A lysine stands out at this site on a bacterial microcompartment domain-containing protein from Acetobacterium. It offers a long aliphatic stem and a charged tip on a surface made largely of small alanines, serines and threonines.

Target sequence: MLKSELINGVSQGTLGIISRKIGDKKLAEQILQNNFTAVGLCQGDVVSILIASDIAEKTSSVVVSEVNGICPQHIICLAIFGDVTSVEASLAAIESRLNTK

Starting design, a 66-residue minibinder: PISEEELSKQTIAVILEAYAKIEELRKNGKELSKEEWLAVQSEYAREAVKKHPELAEEFAKRFGLN

Predicted starting complex, target first:
Amino acid sequence: MLKSELINGVSQGTLGIISRKIGDKKLAEQILQNNFTAVGLCQGDVVSILIASDIAEKTSSVVVSEVNGICPQHIICLAIFGDVTSVEASLAAIESRLNTK
Amino acid sequence: PISEEELSKQTIAVILEAYAKIEELRKNGKELSKEEWLAVQSEYAREAVKKHPELAEEFAKRFGLN
Repeated sequence: MLKSELINGVSQGTLGIISRKIGDKKLAEQILQNNFTAVGLCQGDVVSILIASDIAEKTSSVVVSEVNGICPQHIICLAIFGDVTSVEASLAAIESRLNTK
Repeated sequence: PISEEELSKQTIAVILEAYAKIEELRKNGKELSKEEWLAVQSEYAREAVKKHPELAEEFAKRFGLN
């Protein structure tokens, strides 16, 4: 089961929280310095999130990263950074592909 | 004149249609470079502009149609 949400006009404080949970520190710094206007968030099992990450990057011009958490190793979170329209397109493609049954 | 809502809807449609075509090509064993991926997206954007000329200015900016 995949849960997804969109943050339009993402705040600097929220980006700070997300960046501290990103293992790739160059990417974390890029996210704080960039002017991304939206963040898509997807949470699900490892297989689903890996598929979602691949779809997001192939659908539109977005930057993707895992968001580390305290969750069990079976559940991970994906962040998708971009403008609102690009993030919406990626989320729609993910839902269409993974929202089976 | 086109509303922001309609522009967003048409933009997402182009992106998703191009994505479906790209996945079809991959299923048939094609390797797609980033340039080829973007070219498919631009192709679908041009087709949308033919049907809806009011999209021309904004789609040229977003998809690089020149």

All structures and changes in binding described here are computational predictions, not experimental observations.

The lysine is the target's Lys58, on a helix with Ile55 and Thr59 that leads into a loop at Ser60 and Ser61. Another target helix, preceded by Asp83, carries Thr85, Ser86, Glu88, Ala89, Ala92, Ala93 and Arg97. The binder lays its first helix across this surface through Thr11, Ile12, Ile15, Leu16, Tyr19 and Arg26, while its second helix contributes Trp37 and its third Arg62. Each step makes a mutation in the incumbent, the best binder so far.

Step 1, Q41R, is predicted to be deleterious. Gln41, on the binder's second helix, only grazes the target's Thr59, and with arginine there the binder has no reliably predicted placement. So slight an original contact does little to explain the loss. The starting design remains the incumbent.

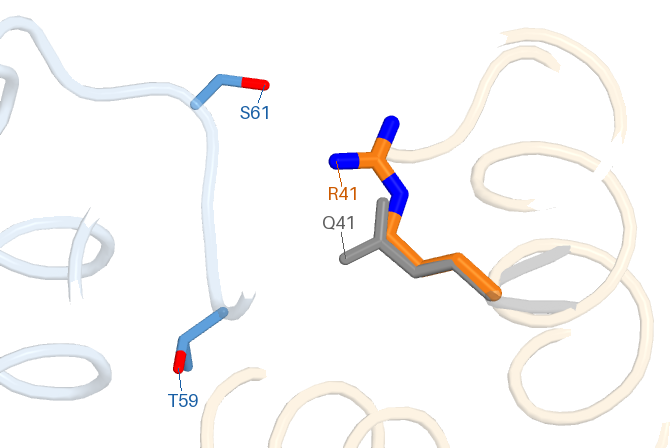
Q41R laid onto the earlier pose, with the old side chain in gray, the new one in orange, and target residues Thr59 and Ser61 in blue. Only one of the repeated predictions is pictured each time, with dashes for its possible hydrogen bonds; a bond that most other predictions lack is treated as absent in the text.

In step 2, L16I comes out behind in the prediction. The binder's Leu16 rests against the target's Ala93, whereas the isoleucine variant cannot be positioned with confidence. Isoleucine is just as large but branches next to the backbone, which suggests that shape matters here as well as hydrophobicity. Leucine stays.

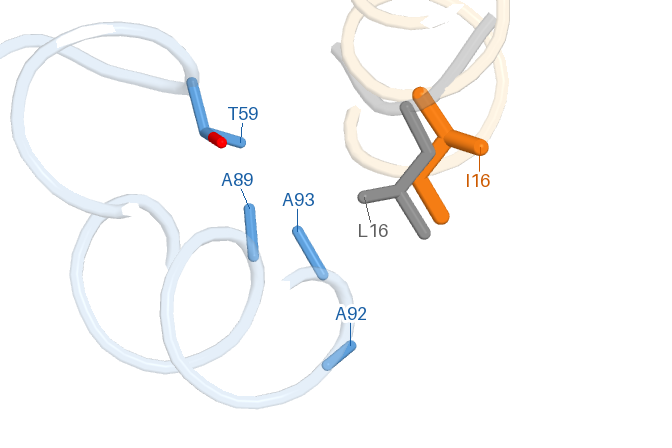
L16I overlaid on the earlier pose, with target residues Thr59, Ala89, Ala92 and Ala93.

Step 3 makes R62L, and the modelled interaction gets weaker. From the binder's third helix, Arg62 forms a salt bridge with the target's Asp83 and leans on its Thr85. Leucine could supply nonpolar contact but cannot pair with a carboxylate, a plausible reason why no dependable complex emerges. The mutation is dropped.

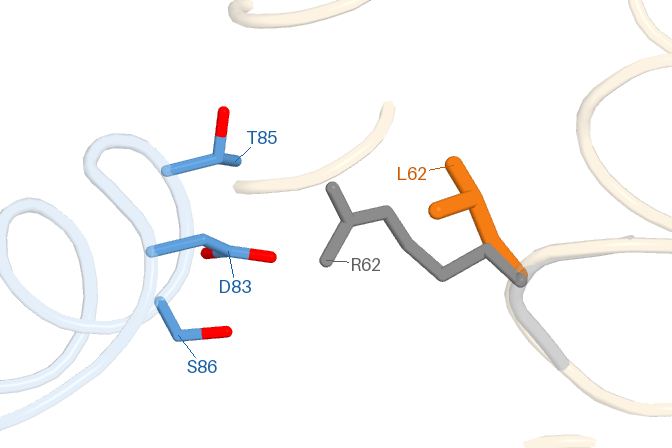
R62L overlaid on the earlier pose, with target residues Asp83, Thr85 and Ser86.

R62V, in step 4, is expected to reduce affinity and is set aside. Valine is short and uncharged, and it is also a poorer helix former than arginine. The binding mode again becomes uncertain, and the likeliest cause shared with leucine is loss of the salt bridge to the target's Asp83.

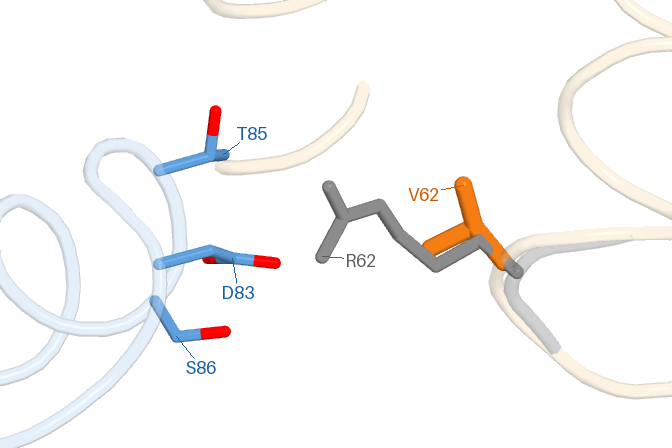
R62V placed on the earlier pose beside target residues Asp83, Thr85 and Ser86.

With Y19W in step 5, the design is predicted to bind worse. The binder's Tyr19 spans both target helices, touching Ile55, Lys58 and Thr59 on one and Ala93 on the other. The tryptophan variant has no trustworthy placement, perhaps because the broader indole fits poorly in a space that suits a phenol ring. Tyrosine is retained.

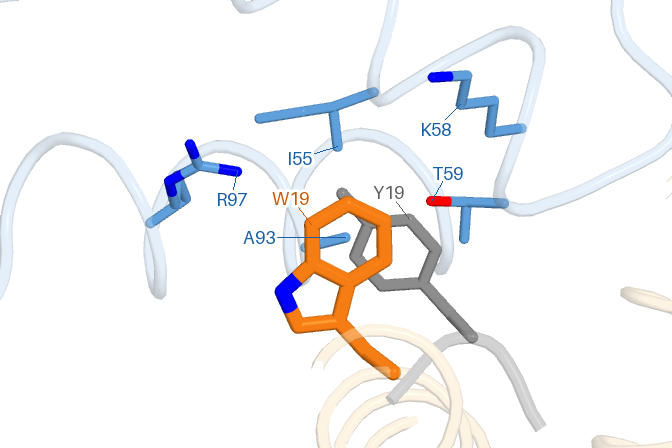
Y19W among target residues Ile55, Lys58, Thr59, Ala93 and Arg97.

Step 6, V40I, comes out behind in the prediction. Val40, on the binder's second helix, makes no consistent contact with the target, yet adding a methylene group leaves the arrangement of the complex in doubt. The contacts do not explain this result, and the incumbent is unchanged.

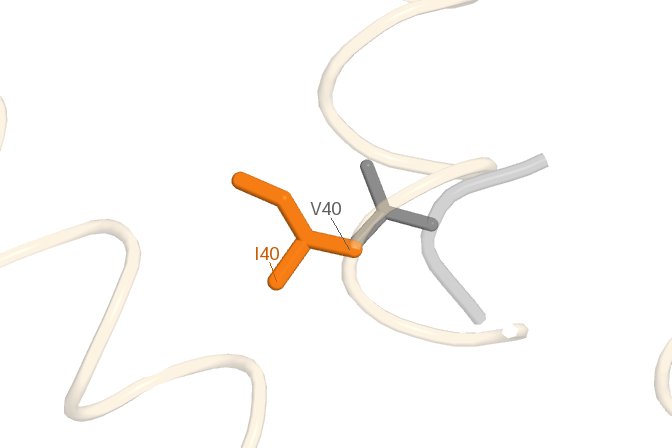
V40I, with no target residue near enough to be drawn.

Step 7, I15Y, is predicted to be beneficial. Ile15, on the binder's first helix, sits against the target's Thr59 and Ala89. Tyrosine keeps both and also reaches Ser60 in the target's loop, so the gain may come from a longer, flatter side chain covering more surface. Elsewhere, the binder's Trp37 trades contact with target Ser60 for target Glu57, and the binder's Arg62 lifts off target Thr85. The I15Y design becomes the incumbent.

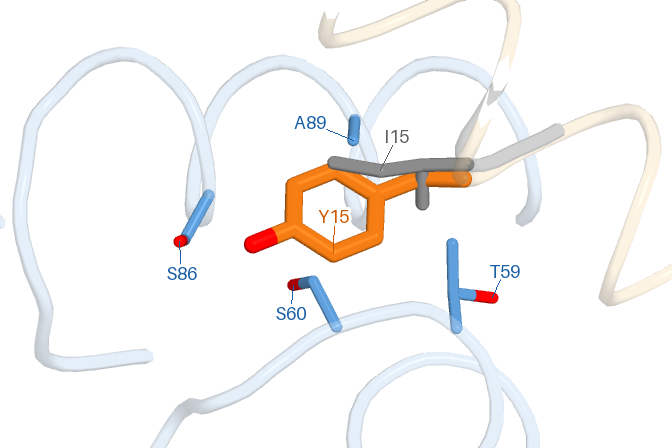
I15Y with target residues Thr59, Ser60, Ser86 and Ala89.

In step 8, Y19L makes the modelled interaction much weaker. The binder gives up the ring that lies against the target's Ile55, Lys58, Thr59 and Ala93, and no convincing complex remains. With both a smaller aliphatic residue and a larger aromatic one faring worse, the position appears to favor tyrosine's particular size and shape. Tyr19 stays in the binder.

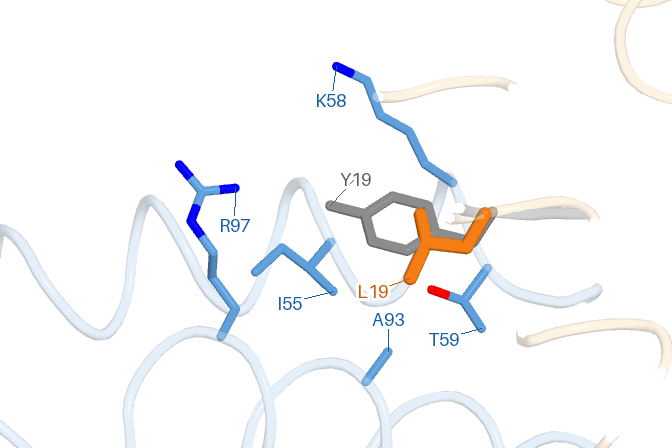
Y19L overlaid on the earlier pose, with target residues Ile55, Lys58, Thr59, Ala93 and Arg97.

Step 9 introduces R62K, which is expected to reduce affinity sharply. In the incumbent, Arg62 pairs with the target's Asp83 and hydrogen-bonds to its Ser86. Lysine preserves the charge, but the binder can no longer be placed reliably. Together with the leucine and valine results, this suggests that the site calls for the reach and multiple hydrogen-bond donors of arginine, which is kept.

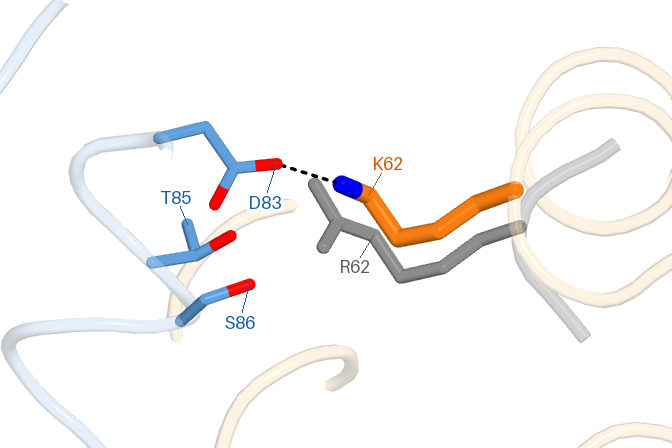
R62K with target residues Asp83, Thr85 and Ser86.

Step 10 applies Q41R to the design carrying I15Y, and it comes out ahead in the prediction. In this background the binder's Gln41 hydrogen-bonds to the backbone of target Thr59, and arginine makes the same bond, so the contacts give no clear reason for the gain. The contrast with step 1 suggests that the binder's Tyr15 helps position the second helix where arginine can be accommodated. The incumbent now carries I15Y and Q41R.

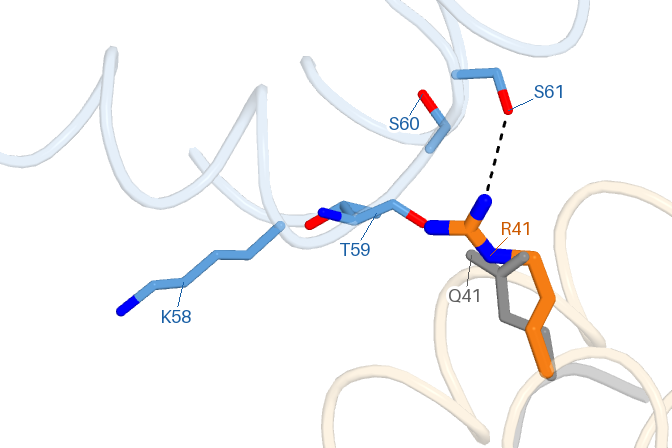
Q41R with target residues Lys58, Thr59, Ser60 and Ser61.

S8R, in step 11, is predicted to be neutral. Ser8, early in the binder's first helix, hydrogen-bonds to the target's Glu88, and arginine replaces that bond with a salt bridge. Charged groups pay to shed water when they pair, which may cancel the added attraction. The incumbent keeps serine.

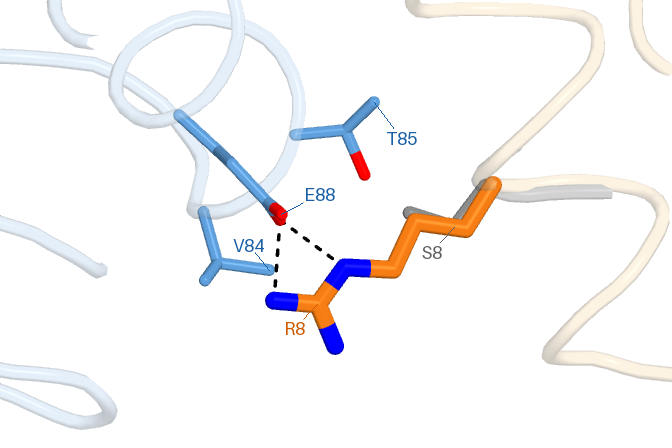
S8R with target residues Val84, Thr85 and Glu88.

Step 12 makes L16F, and the variant is predicted to bind far worse. The binder's Leu16 now lies against both Ala92 and Ala93 of the target, while phenylalanine leaves the binding mode unresolved. Alanines let a neighboring helix approach closely, so a bulky, rigid ring may hold the surfaces apart. The mutation is discarded.

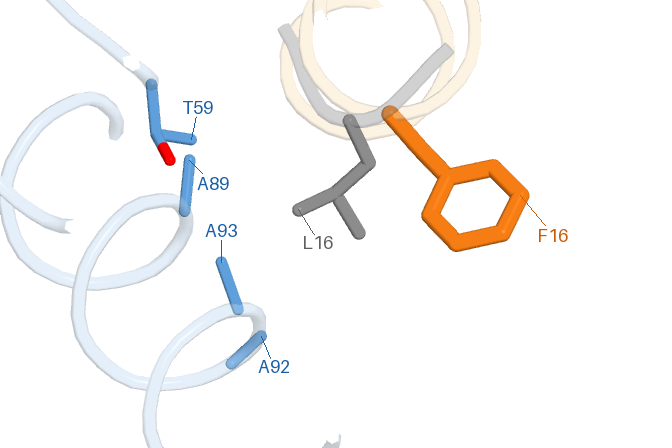
L16F laid onto the earlier pose, with target residues Thr59, Ala89, Ala92 and Ala93.

In step 13, L16S is predicted to be strongly deleterious. Serine is probably too small and polar to cover the methyl groups of the target's Ala92 and Ala93, and the complex loses its well-defined arrangement. Isoleucine, phenylalanine and serine together point to a need for a nonpolar side chain with leucine's size and branching. The binder retains Leu16.

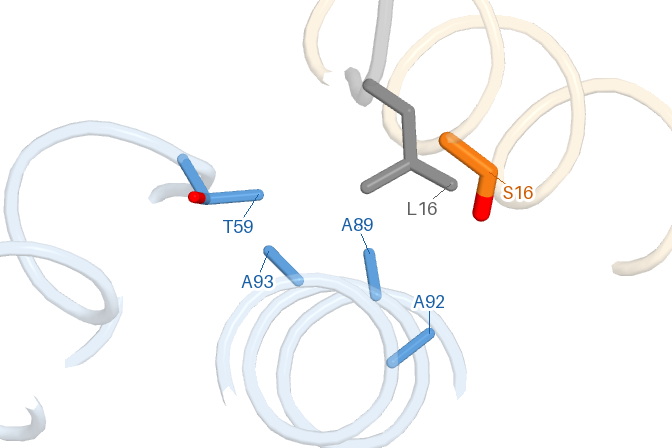
L16S with target residues Thr59, Ala89, Ala92 and Ala93.

With E23R in step 14, the modelled interaction gets much weaker. Glu23, on the binder's first helix, makes only glancing contact with the target's Lys58, and the arginine variant has no dependable placement. That contact alone hardly explains so large a loss. Charge may, since the mutation puts a positive group near the target's lysine and about a helical turn from the binder's own Arg26. Glutamate stays.

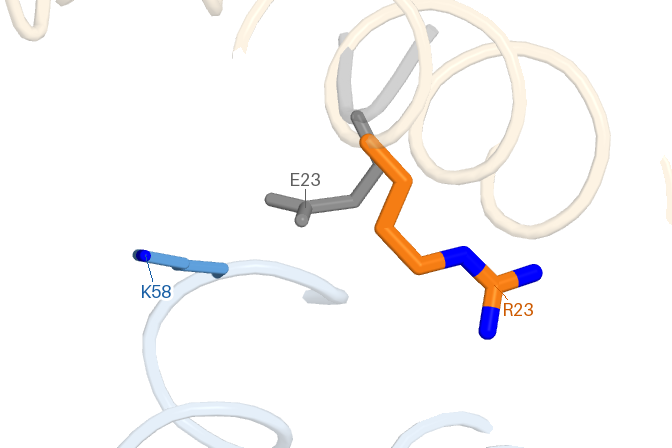
E23R overlaid on the earlier pose beside target residue Lys58.

Step 15 tries R62V in the current incumbent, and it comes out far behind in the prediction. Valine can replace neither the salt bridge to target Asp83 nor the hydrogen bond to target Ser86, and the binder's position is again uncertain. The mutations accepted since step 4 do not appear to make this arginine dispensable, and it remains.

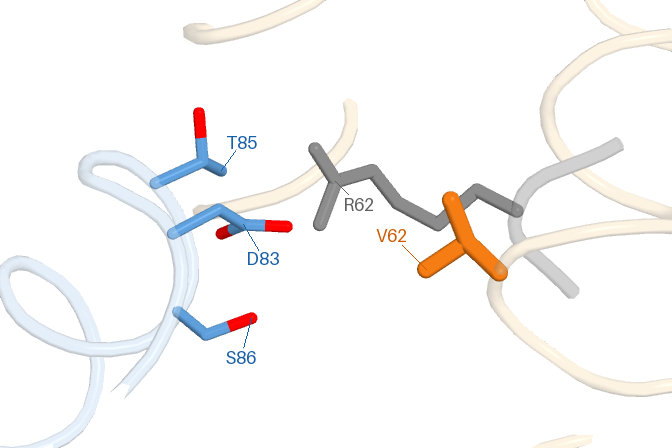
R62V with target residues Asp83, Thr85 and Ser86.

Step 16, W37R, is expected to enhance affinity. The binder's Trp37 at this point rests against the target's Lys58, and arginine keeps that contact despite the shared charge, presumably through its aliphatic portion. Meanwhile Glu31, in a binder loop, gains a salt bridge to the same lysine. Removing the bulky indole may allow this pairing.

The gain comes even though the binder's Arg26 now lies near the target's like-charged Arg97 and the binder's Ser8 loses its hydrogen bond to target Glu88. W37R joins I15Y and Q41R in the incumbent.

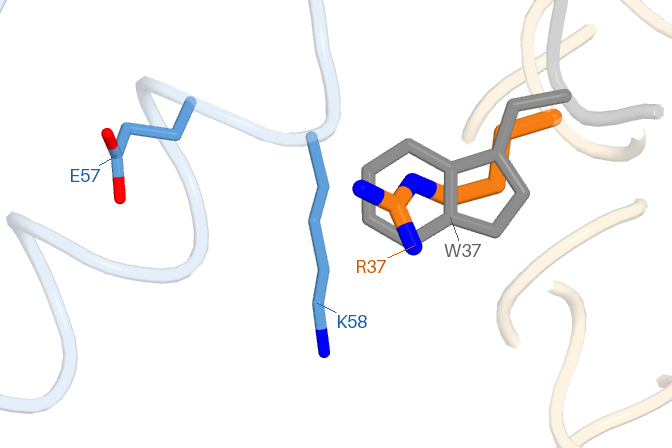
W37R with target residues Glu57 and Lys58.

In step 17, S8R leaves the modelled interaction about as strong as before. The binder's Ser8 now only brushes the target's Thr85 and Glu88, and arginine again forms a salt bridge with that glutamate. As in step 11, the ion pair seems to bring little net benefit, and the mutation is not carried forward.

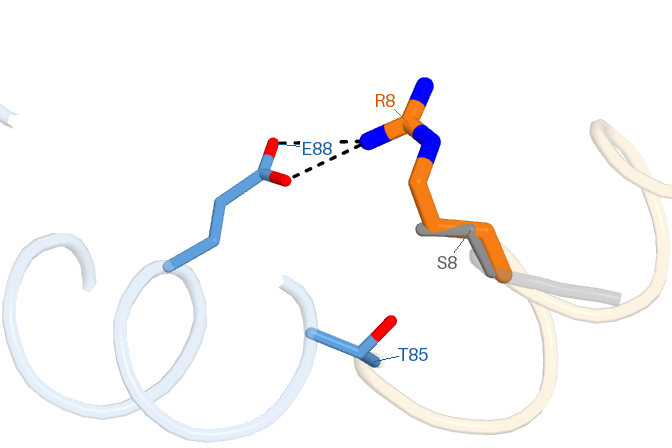
S8R with target residues Thr85 and Glu88.

The best design overall carries I15Y, W37R and Q41R. It is predicted to bind far better than the starting design, and its interface is modelled with confidence.

Final sequence: PISEEELSKQTIAVYLEAYAKIEELRKNGKELSKEERLAVRSEYAREAVKKHPELAEEFAKRFGLN

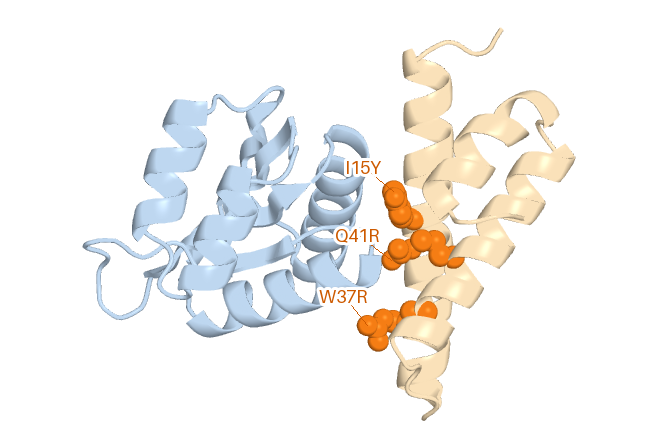
The whole final complex, with the target in pale blue, the binder in pale orange, and the side chains changed by I15Y, W37R and Q41R as orange spheres.

For this target, the predictions favor a binder helix whose side chains closely fit a surface of small residues. Binder Thr11 and Ile12 cover the region of target Thr85, with the isoleucine extending to target Glu88 and Ala89. Tyrosine is preferred to isoleucine at binder position 15, where in the final complex it touches the target's Thr59, Ser60 and Ala89 and hydrogen-bonds to Ser86. Position 16 favors leucine over the target's Ala92 and Ala93, and position 19 favors a tyrosine spanning both target helices.

Around that core, the predictions favor well-placed polar and charged groups. Binder Arg62 engages the target's Asp83 and Ser86. Binder Arg41, favored only once Tyr15 is present, lies on target Ser60 and hydrogen-bonds to target Ser61 and the Thr59 backbone. The target's Lys58 is met by packing from binder Arg37 and a salt bridge from binder Glu31, while binder Glu23 pairs with target Arg97 in the final complex.

The predictions argue against changing size or branching at binder positions 16 and 19, replacing Arg62 even with lysine, reversing the charge at position 23, and enlarging Val40 to isoleucine. An added salt bridge from binder position 8 to the target's Glu88 is tolerated but offers no clear predicted advantage.